The binder covers a mostly helical surface of an ANTAR domain-containing protein from Aurantimonas, together with two loops, one rich in leucine and isoleucine and the other made of glycine, isoleucine and serines.

Target sequence: MDQIQTQALEAVARASAAGSLLIVRQTAARIATANGISSEEHIDELARIIIGEGGRLGVAMEPGLREAIERLKSEGGGSSVAL

The starting binder is an antibody Fv: VH: EVQLVQSGPEVKKPGASIKVSCRASGYTFTDYPITWVRQAPGQGLEWMGWINMKYDDINSAQKFQGRVTMTTDTSTSTAYMEVRSLRSDDTAVYYCARGINNSFDDEYEDYWGQGTLVTVSS VL: DIVMTQSPLSLPVTLGQPASISCRSSRGLVDDNDDIELNWFQQRPGQSPRRLIHNASIRASGVPDRFSGSGSRTDFTLKISRVEAEDVGVYYCMQAAYPPLTFGQGTKVEIK

Folding the sequences together gives this model.
């Protein structure tokens, strides 16, 4: 099993055990940074893995700031967050 | 026994290029990213970037983009970092490292090369 | 980019006395999952750095328990409960929450 996939599964398992809300994009970004990954494509892939496992374990999840901004952009809504 | 062994010190003139090597041993080279950090004499640590062979990911600090190239040779388990158009303020010890930002799995430790002094002077 | 600000920059201490180093980030480093991407590194004279603390408060393997880290959000502290001669060196905080990774300026600890 790939190392970052294992880390994603473990992150979801910790959220499940703690009964905590899993912020998908933040979790994916944290795993990515820890493993020297910065591409949006790979972060999105990690997010999909997290969503799949979170769904399997019944963990409450929210998509995170990046997805909210992307939804606003696709609706013609707003500017990117600067920082 | 993870080891990162870097190339020796170098003296360069302004405008030249430098390519620092970092030979890895004791682990599967392509499974872990290599991070480059520099330290000017008497100064603090400065993150330059990382290269991740497994995901074809290269990320560098914006001040270095356009001047720094990070590559690897997987047949020799060696990472390279090249700085072009050297200036006197590029004088520093350049480190390669593994695992300095890993916050997962207690098994991950940080490993550093011994550092490579690059002196840029006319 | 996240700015990490250490104080003091120079810290002379008497052997056997405590030392305390502050690190402040320009942005919160605790994510909504309560993970804290704050690290402390030690660099002894003439040596490469090594990590002492990760996740703000967790000692790396082999680090003596006289080192402890604490703090949350933007304010973090490294403490040495009883300074020993081998603790001379420069200490850096580093955030790994948001690339580019950034270090504090360093705090030079020396025996007076």
């Amino acid at each position: 099993m790939d190392q970052i996939q294992t880390q994603a599964l473990e992150a979801v398992a910790r959220a499940s055990a703690a009964g905590s809300l899993l912020i998908v994009r933040q979790t994916a970004a944290r795993i990515a940074t820890a493993n020297g990954i910065s591409s949006e494509e790979h972060i999105d892939e990690l997010a999909r893995i997290i969503i799949g496992e979170g769904g399997r374990l019944g963990v409450a999840m929210e998509p995170g700031l990046r997805e909210a901004i992307e939804r606003l952009k696709s609706e013609g809504g707003g500017s990117s967050v600067a920082l | 026994e993870v080891q990162l062994v870097q190339s020796g010190p170098e003296v360069k003139k302004p405008g030249a290029s430098i390519k620092v090597s970092c030979r890895a041993s004791g682990y599967t080279f392509t499974d872990y990213p290599i991070t480059w950090v520099r330290q000017a004499p008497g100064q603090g640590l400065e993150w330059m970037g990382w290269i991740n062979m497994k995901y074809d990911d290269i990320n560098s600090a914006q001040k270095f983009q356009g001047r720094v190239t990070m590559t690897t040779d997987t047949s020799t388990s060696t990472a390279y970092m090249e700085v072009r158009s050297l200036r006197s303020d590029d004088t520093a010890v350049y480190y390669c490292a593994r695992g300095i930002n890993n916050s997962f799995d207690d098994e991950y430790e940080d490993y550093w090369g011994q550092g490579t002094l690059v002196t840029v002077s006319s | 980019d996240i700015v990490m600000t250490q104080s003091p920059l120079s810290l002379p201490v008497t052997l056997g006395q405590p030392a305390s180093i502050s690190c402040r980030s320009s942005r919160g480093l605790v994510d909504d999952n309560d993970d804290i991407e704050l690290n402390w590194f030690q660099q002894r004279p003439g040596q490469s750095p090594r990590r002492l603390i990760h996740n703000a408060s967790i000692r790396a393997s082999g680090v003596p328990d006289r080192f402890s880290g604490s703090g949350s959000r933007t304010d973090f502290t490294l403490k040495i409960s009883r300074v020993e001669a081998e603790d001379v060196g420069v200490y850096y905080c580093m955030q790994a929450a948001y690339p580019p990774l950034t270090f504090g300026q360093g705090t030079k600890v020396e025996i007076k």

Residues are numbered sequentially along each chain. H: and L: mark the binder's heavy and light chains, and target residues have no prefix. Every statement about binding rests on a computed assessment of a predicted structure, and nothing here is measured.

At the start, CDR-H2 lies along the target loop from Gly36 to Ser39. CDR-H3 meets the helix around Thr33 and Ala34, while acidic side chains from CDR-L1 gather around Arg30.

## Round 1: CDR-H3 and CDR-L1

With H:N101R, L:R27Y, L:D32H and L:E37Y, predicted affinity is lower than for the starting design, which remains the parent. The binder shifts, and L:His32 touches Leu22 and Thr27 where the aspartate lay against Ile23. New hydrogen bonds form, but L:Asp31 loses its salt bridge to Arg30 and L:Asn33 its hydrogen bond to Thr27. These losses may outweigh the gains.

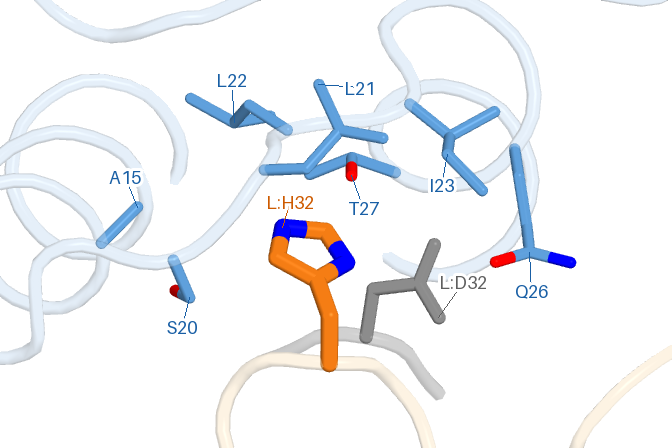
L:D32H near Leu22, Ile23 and Thr27, with the old binder laid onto the new pose, the old side chain gray, the new one orange and target residues blue. Dashes in these pictures mark polar contacts in a single prediction; some don't hold up in repeat predictions, and the text doesn't count them.

## Round 2: Three binder loops

H:N101G, L:D32E, L:D35S and L:L101R make a far poorer predicted binder. The variant cannot be placed reliably, so its contacts are unknown. Serine cannot reproduce the salt bridge from L:Asp35 to Arg30, and glycine lacks the side chain with which H:Asn101 bonds to the Thr33 backbone. Either could contribute.

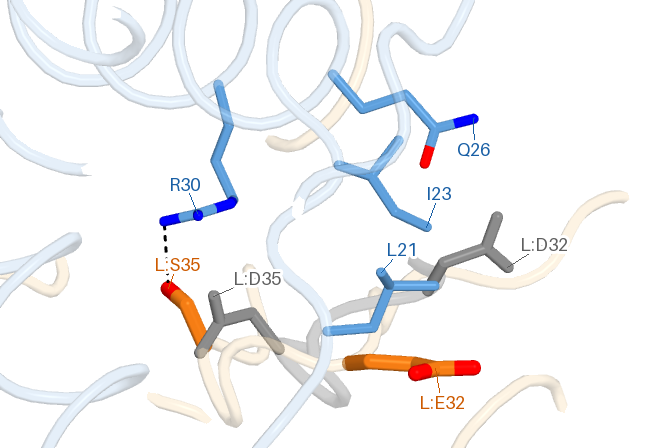
L:D32E and L:D35S with Leu21, Ile23, Gln26 and Arg30.

## Round 3: Acid to amide

L:D32N alone leaves predicted binding essentially unchanged and is not kept. Asparagine rests against Ile23 just as aspartate does, suggesting that this contact does not need the charge.

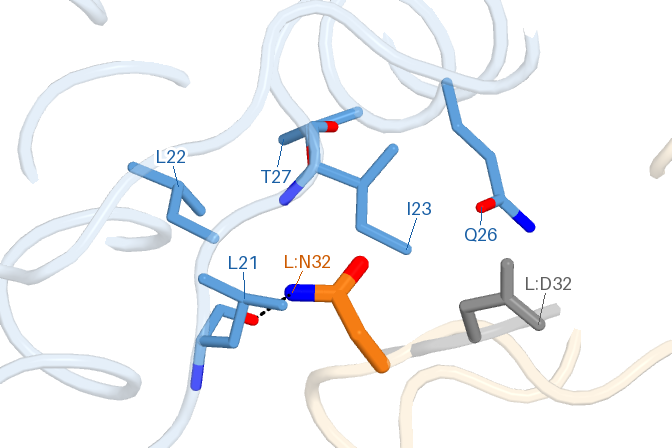
L:D32N beside Leu21, Leu22 and Ile23.

## Round 4: Arginine in CDR-H2

The modelled interaction gets much weaker with H:Y55R, H:I58L, H:D105E and L:N33S. In the parent, H:Tyr55 hydrogen-bonds to Asp2 and lies against Ile4, Ile37 and His42. Flexible, charged arginine may suit that largely nonpolar patch poorly, though no dependable pose emerges and the other mutations could share responsibility.

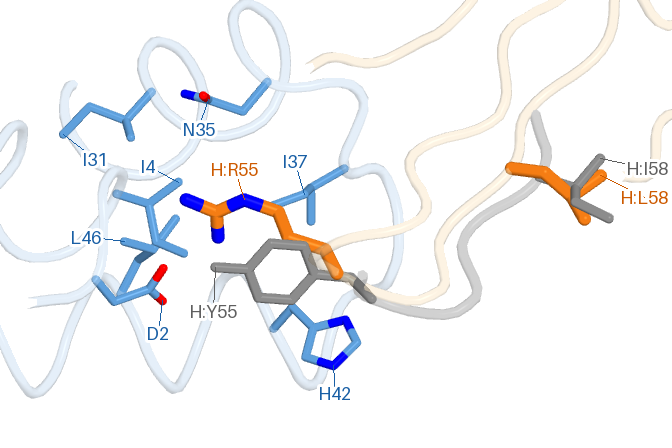
H:Y55R and H:I58L, laid onto the parent's pose, with Asp2, Ile4, Ile37 and His42.

## Round 5: Aliphatic and charged substitutions

Together, H:Y55I, H:N102D, L:E37K and L:P99L are predicted to diminish binding greatly. The variant's placement is uncertain, leaving only the old contacts as a guide. Isoleucine removes the ring and hydroxyl of H:Tyr55, and lysine in place of L:Glu37 may repel nearby Arg30.

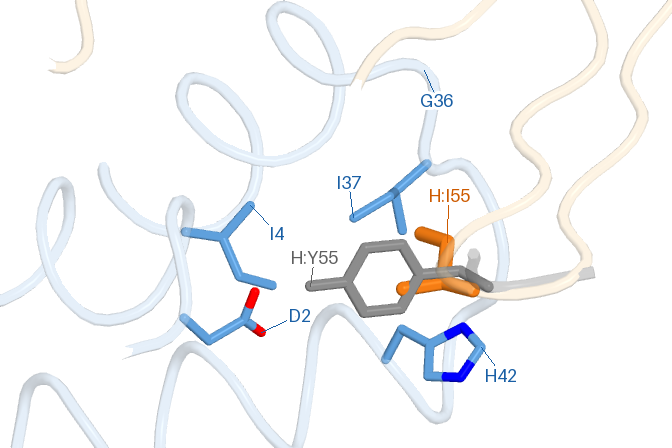
H:Y55I on the parent's pose, near Asp2, Ile4, Ile37 and His42.

## Round 6: Glutamate in CDR-L3

L:Y98E gives a better predicted binder, which becomes the parent. The tyrosine has no stable target contact and glutamate only grazes Thr33, so direct contacts do not explain the result. The benefit may be indirect: H:Asn59 gains a hydrogen bond to Ser38, and L:Asp31 settles against Arg30.

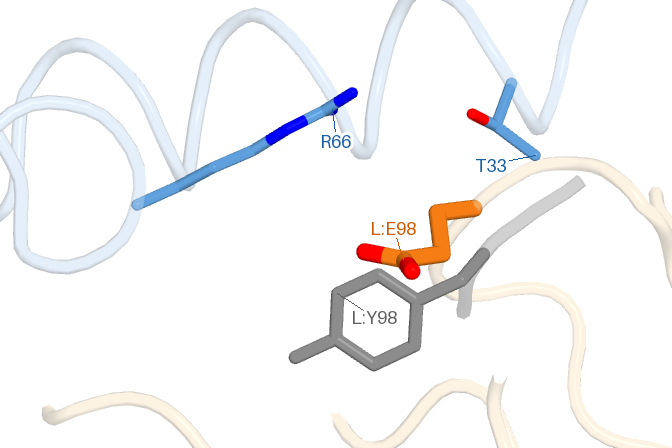
L:Y98E with Thr33 and Arg66.

## Round 7: CDR-L1 and CDR-L2

After L:D31E, L:N33D, L:E37M and L:A56V, predicted affinity is about the same, and the parent stays. L:Glu31 gives up the Arg30 salt bridge, and L:Asp33 loses the contacts that asparagine makes with Ala15 and Ser20 in the current parent. L:Met37 still leans on Arg30, while H:Asn101 gains contact with Ala34. The lost interactions seem dispensable or compensated.

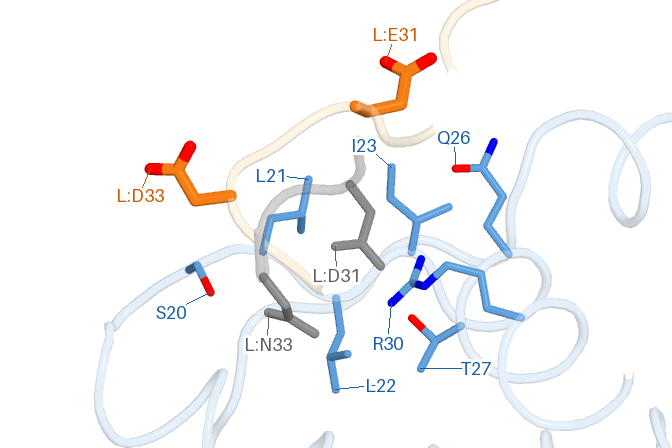
L:D31E and L:N33D near Ser20, Ile23, Gln26 and Arg30.

## Round 8: Threonine in CDR-H2

H:N52T makes no appreciable difference to predicted binding and is set aside. Asparagine hydrogen-bonds to the backbones of Asn35 and Gly36, whereas threonine keeps only the bond and packing at Gly36. A small polar side chain reaching that glycine appears sufficient.

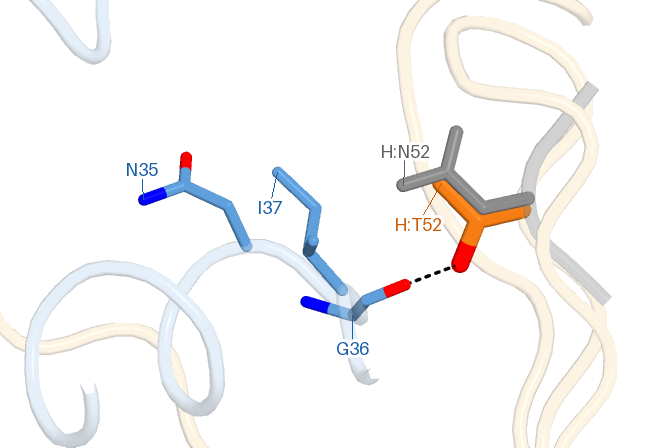
H:N52T beside Asn35, Gly36 and Ile37.

## Round 9: Charge changes in both chains

Predicted binding is sharply reduced by the combination of H:Y55K, H:D57A, H:Y108P and L:D35N. No trustworthy pose results, and several causes are plausible. The H:Tyr55 ring is gone, and alanine cannot make the hydrogen bonds from H:Asp57 to Ser38 and Ser39. L:Asp35, which pairs with Arg14 in this parent, also loses its charge.

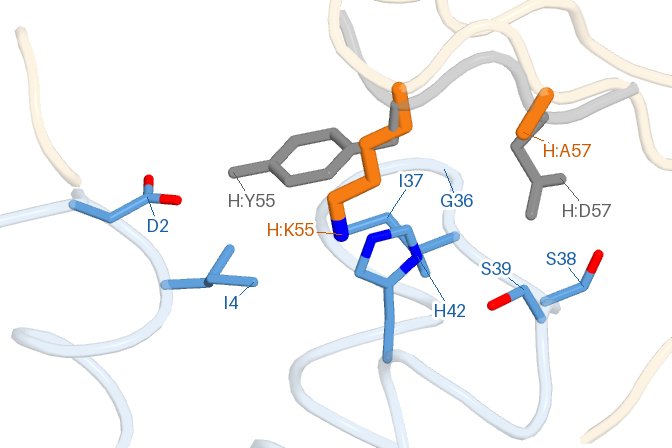
H:Y55K and H:D57A, laid onto the parent's pose, with Ile37, Ser38, Ser39 and His42.

## Round 10: Proline with CDR-L1 changes

H:F104P, L:D32N, L:N33T and L:E37Y are predicted to boost binding, and all pass into the new parent. Proline keeps the phenylalanine's contact with Gln7 but gives up Ile31 and Ala34. Its neighbours engage instead: H:Asn101 meets Ala34, H:Ser103 hydrogen-bonds to Asn35, and H:Asp105 touches Gln3. Proline's rigidity may favor this arrangement.

In the light chain, L:Asn32 forms hydrogen bonds with Ser20 and Leu21, where aspartate simply touched Leu21. L:Thr33 trades Ala15 and Ser20 for Ala11 and Arg14, and L:Tyr37 maintains contact with Arg30. No single mutation can be credited.

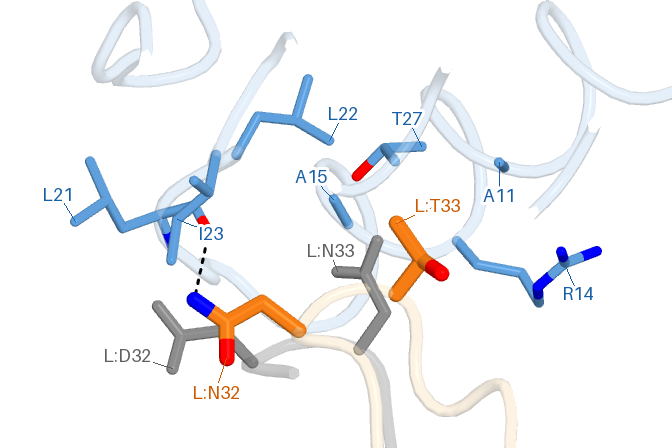
L:N33T and L:D32N with Ala11, Arg14, Ala15 and Leu21.

## Round 11: Tyrosine in CDR-L3

With L:A96Y, the modelled interaction is about as strong as before, so the parent is retained. Tyrosine lies against Ala34, which alanine only brushes, and H:Tyr108 reaches Gln3. However, CDR-H3 loses contacts with Ala34, Asn35 and Gln7, so gains and losses may cancel.

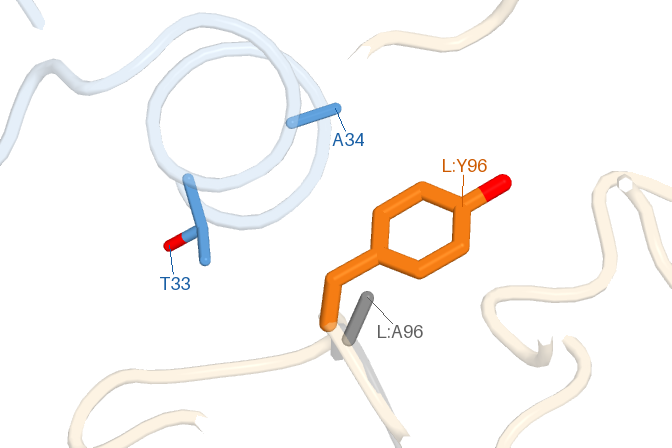
L:A96Y beside Thr33 and Ala34.

## Round 12: A longer amide

Predicted affinity holds roughly level with H:N101Q, which is not adopted. Glutamine stays against Ala34 but drops the asparagine's hydrogen bond to the Thr33 backbone, implying that this bond adds little.

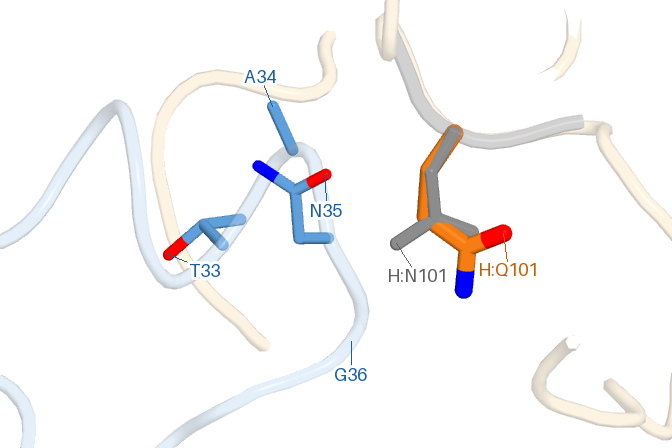
H:N101Q near Thr33, Ala34 and Asn35.

## Round 13: Tryptophan to glutamine

H:W50Q yields a poorer predicted binder than the parent. Glutamine preserves the hydrogen bond and packing at Gly36 but no longer covers Thr33 and Ile37. Nearby, H:Asn52 lets go of Gly36 and H:Asn59 loses its bond to Ser38. The broad indole ring probably both covers the target and supports its neighbours.

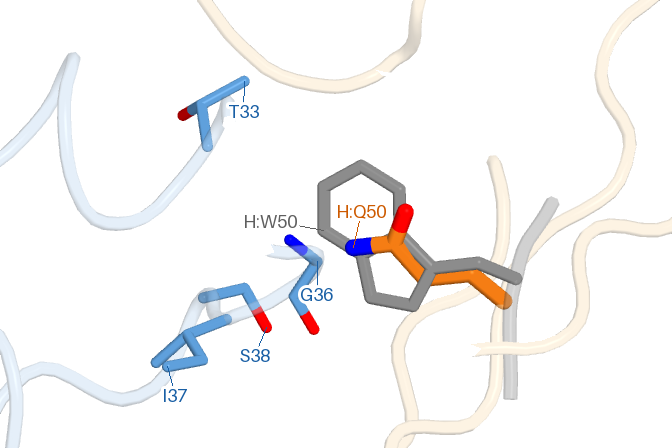
H:W50Q with Thr33, Gly36, Ile37 and Ser38.

## Round 14: Around the target's arginines

The set H:N102S, L:D31M, L:D35S and L:A97K has far lower predicted affinity. L:Met31 makes fuller contact with Gln26 and Arg30, but L:Ser35 forfeits the Arg14 salt bridge. L:Lys97 hardly meets Arg30, where alanine fits closely, perhaps because of bulk or charge repulsion. CDR-H3 also loses contacts with Gln3, Gln7 and Asn35.

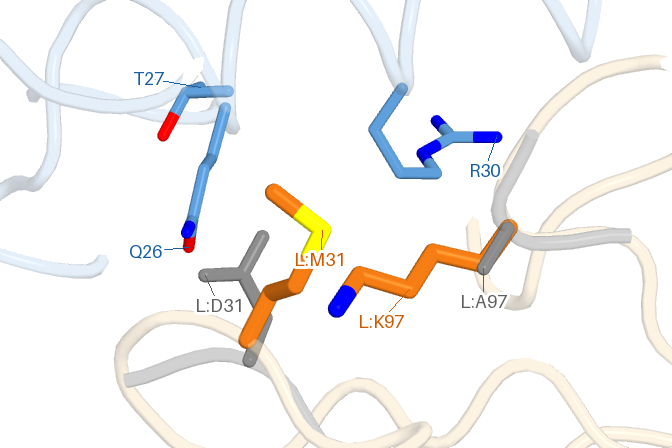
L:D31M and L:A97K near Gln26, Thr27 and Arg30, with the old binder laid onto the new pose.

## Round 15: Tryptophan out, tryptophan in

When H:W50S, H:P104W, L:D31N and L:D34E are combined, the modelled interaction gets much weaker. H:Ser50 only skims Gly36, while H:Asn52 loses that residue and H:Asp57 its packing against Ser38. New contacts from H:Trp104 to Ile31 and Ala34, and from L:Asn31 to Gln26 and Thr27, apparently cannot compensate. The resemblance to round 13 suggests that losing H:Trp50 contributes.

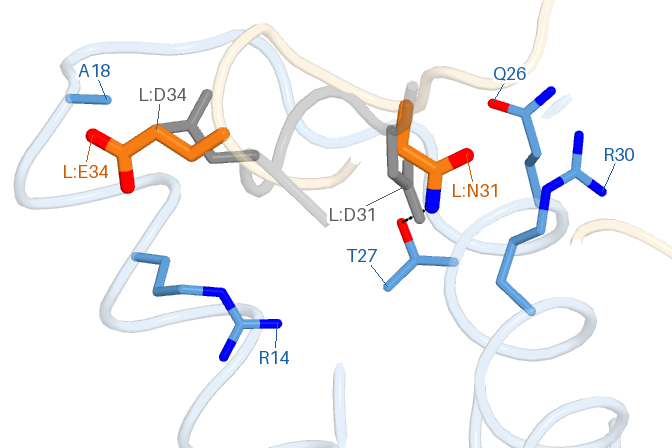
L:D31N and L:D34E with Arg14, Ala18, Gln26 and Thr27.

## The resulting design

The best design is the parent from round 10, carrying H:F104P, L:D32N, L:N33T, L:E37Y and L:Y98E. It is a far better predicted binder than the start, with moderate confidence in its modelled interface.

Final sequence: VH: EVQLVQSGPEVKKPGASIKVSCRASGYTFTDYPITWVRQAPGQGLEWMGWINMKYDDINSAQKFQGRVTMTTDTSTSTAYMEVRSLRSDDTAVYYCARGINNSPDDEYEDYWGQGTLVTVSS VL: DIVMTQSPLSLPVTLGQPASISCRSSRGLVDNTDDIYLNWFQQRPGQSPRRLIHNASIRASGVPDRFSGSGSRTDFTLKISRVEAEDVGVYYCMQAAEPPLTFGQGTKVEIK

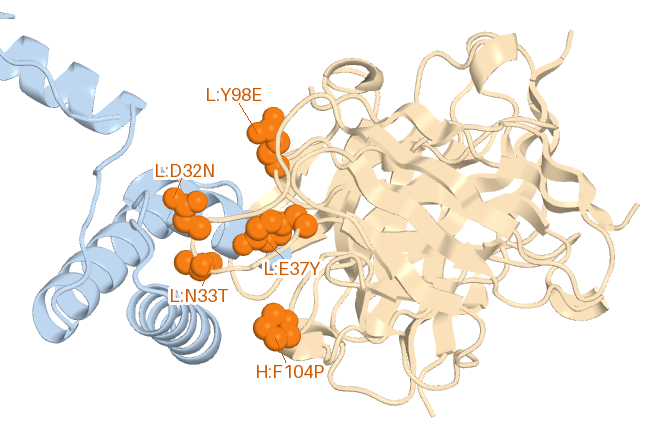
The whole final complex, with the target pale blue, the binder pale orange and side chains that differ from the start as orange spheres.

## What the target wants

The predictions favor aromatic and short polar side chains along the loop from Gly36 to Ser39. The case for H:Trp50 is clearest, because a lone substitution reduces predicted binding. H:Tyr55 against Ile4, Ile37 and His42, and H:Asp57 at the serines, also look worth keeping, although both are changed only alongside other mutations. H:Asn52 tolerates threonine.

Elsewhere, the models favor an acid at L:35 facing Arg14, glutamate at L:98, and H:Pro104, L:Asn32, L:Thr33 and L:Tyr37 as a group. Extra length at H:101 or bulk at L:96 brings no predicted gain. The predictions argue against shrinking H:Trp50 and, more tentatively, against removing the H:Tyr55 ring, neutralizing L:Asp35 or placing lysine beside Arg30.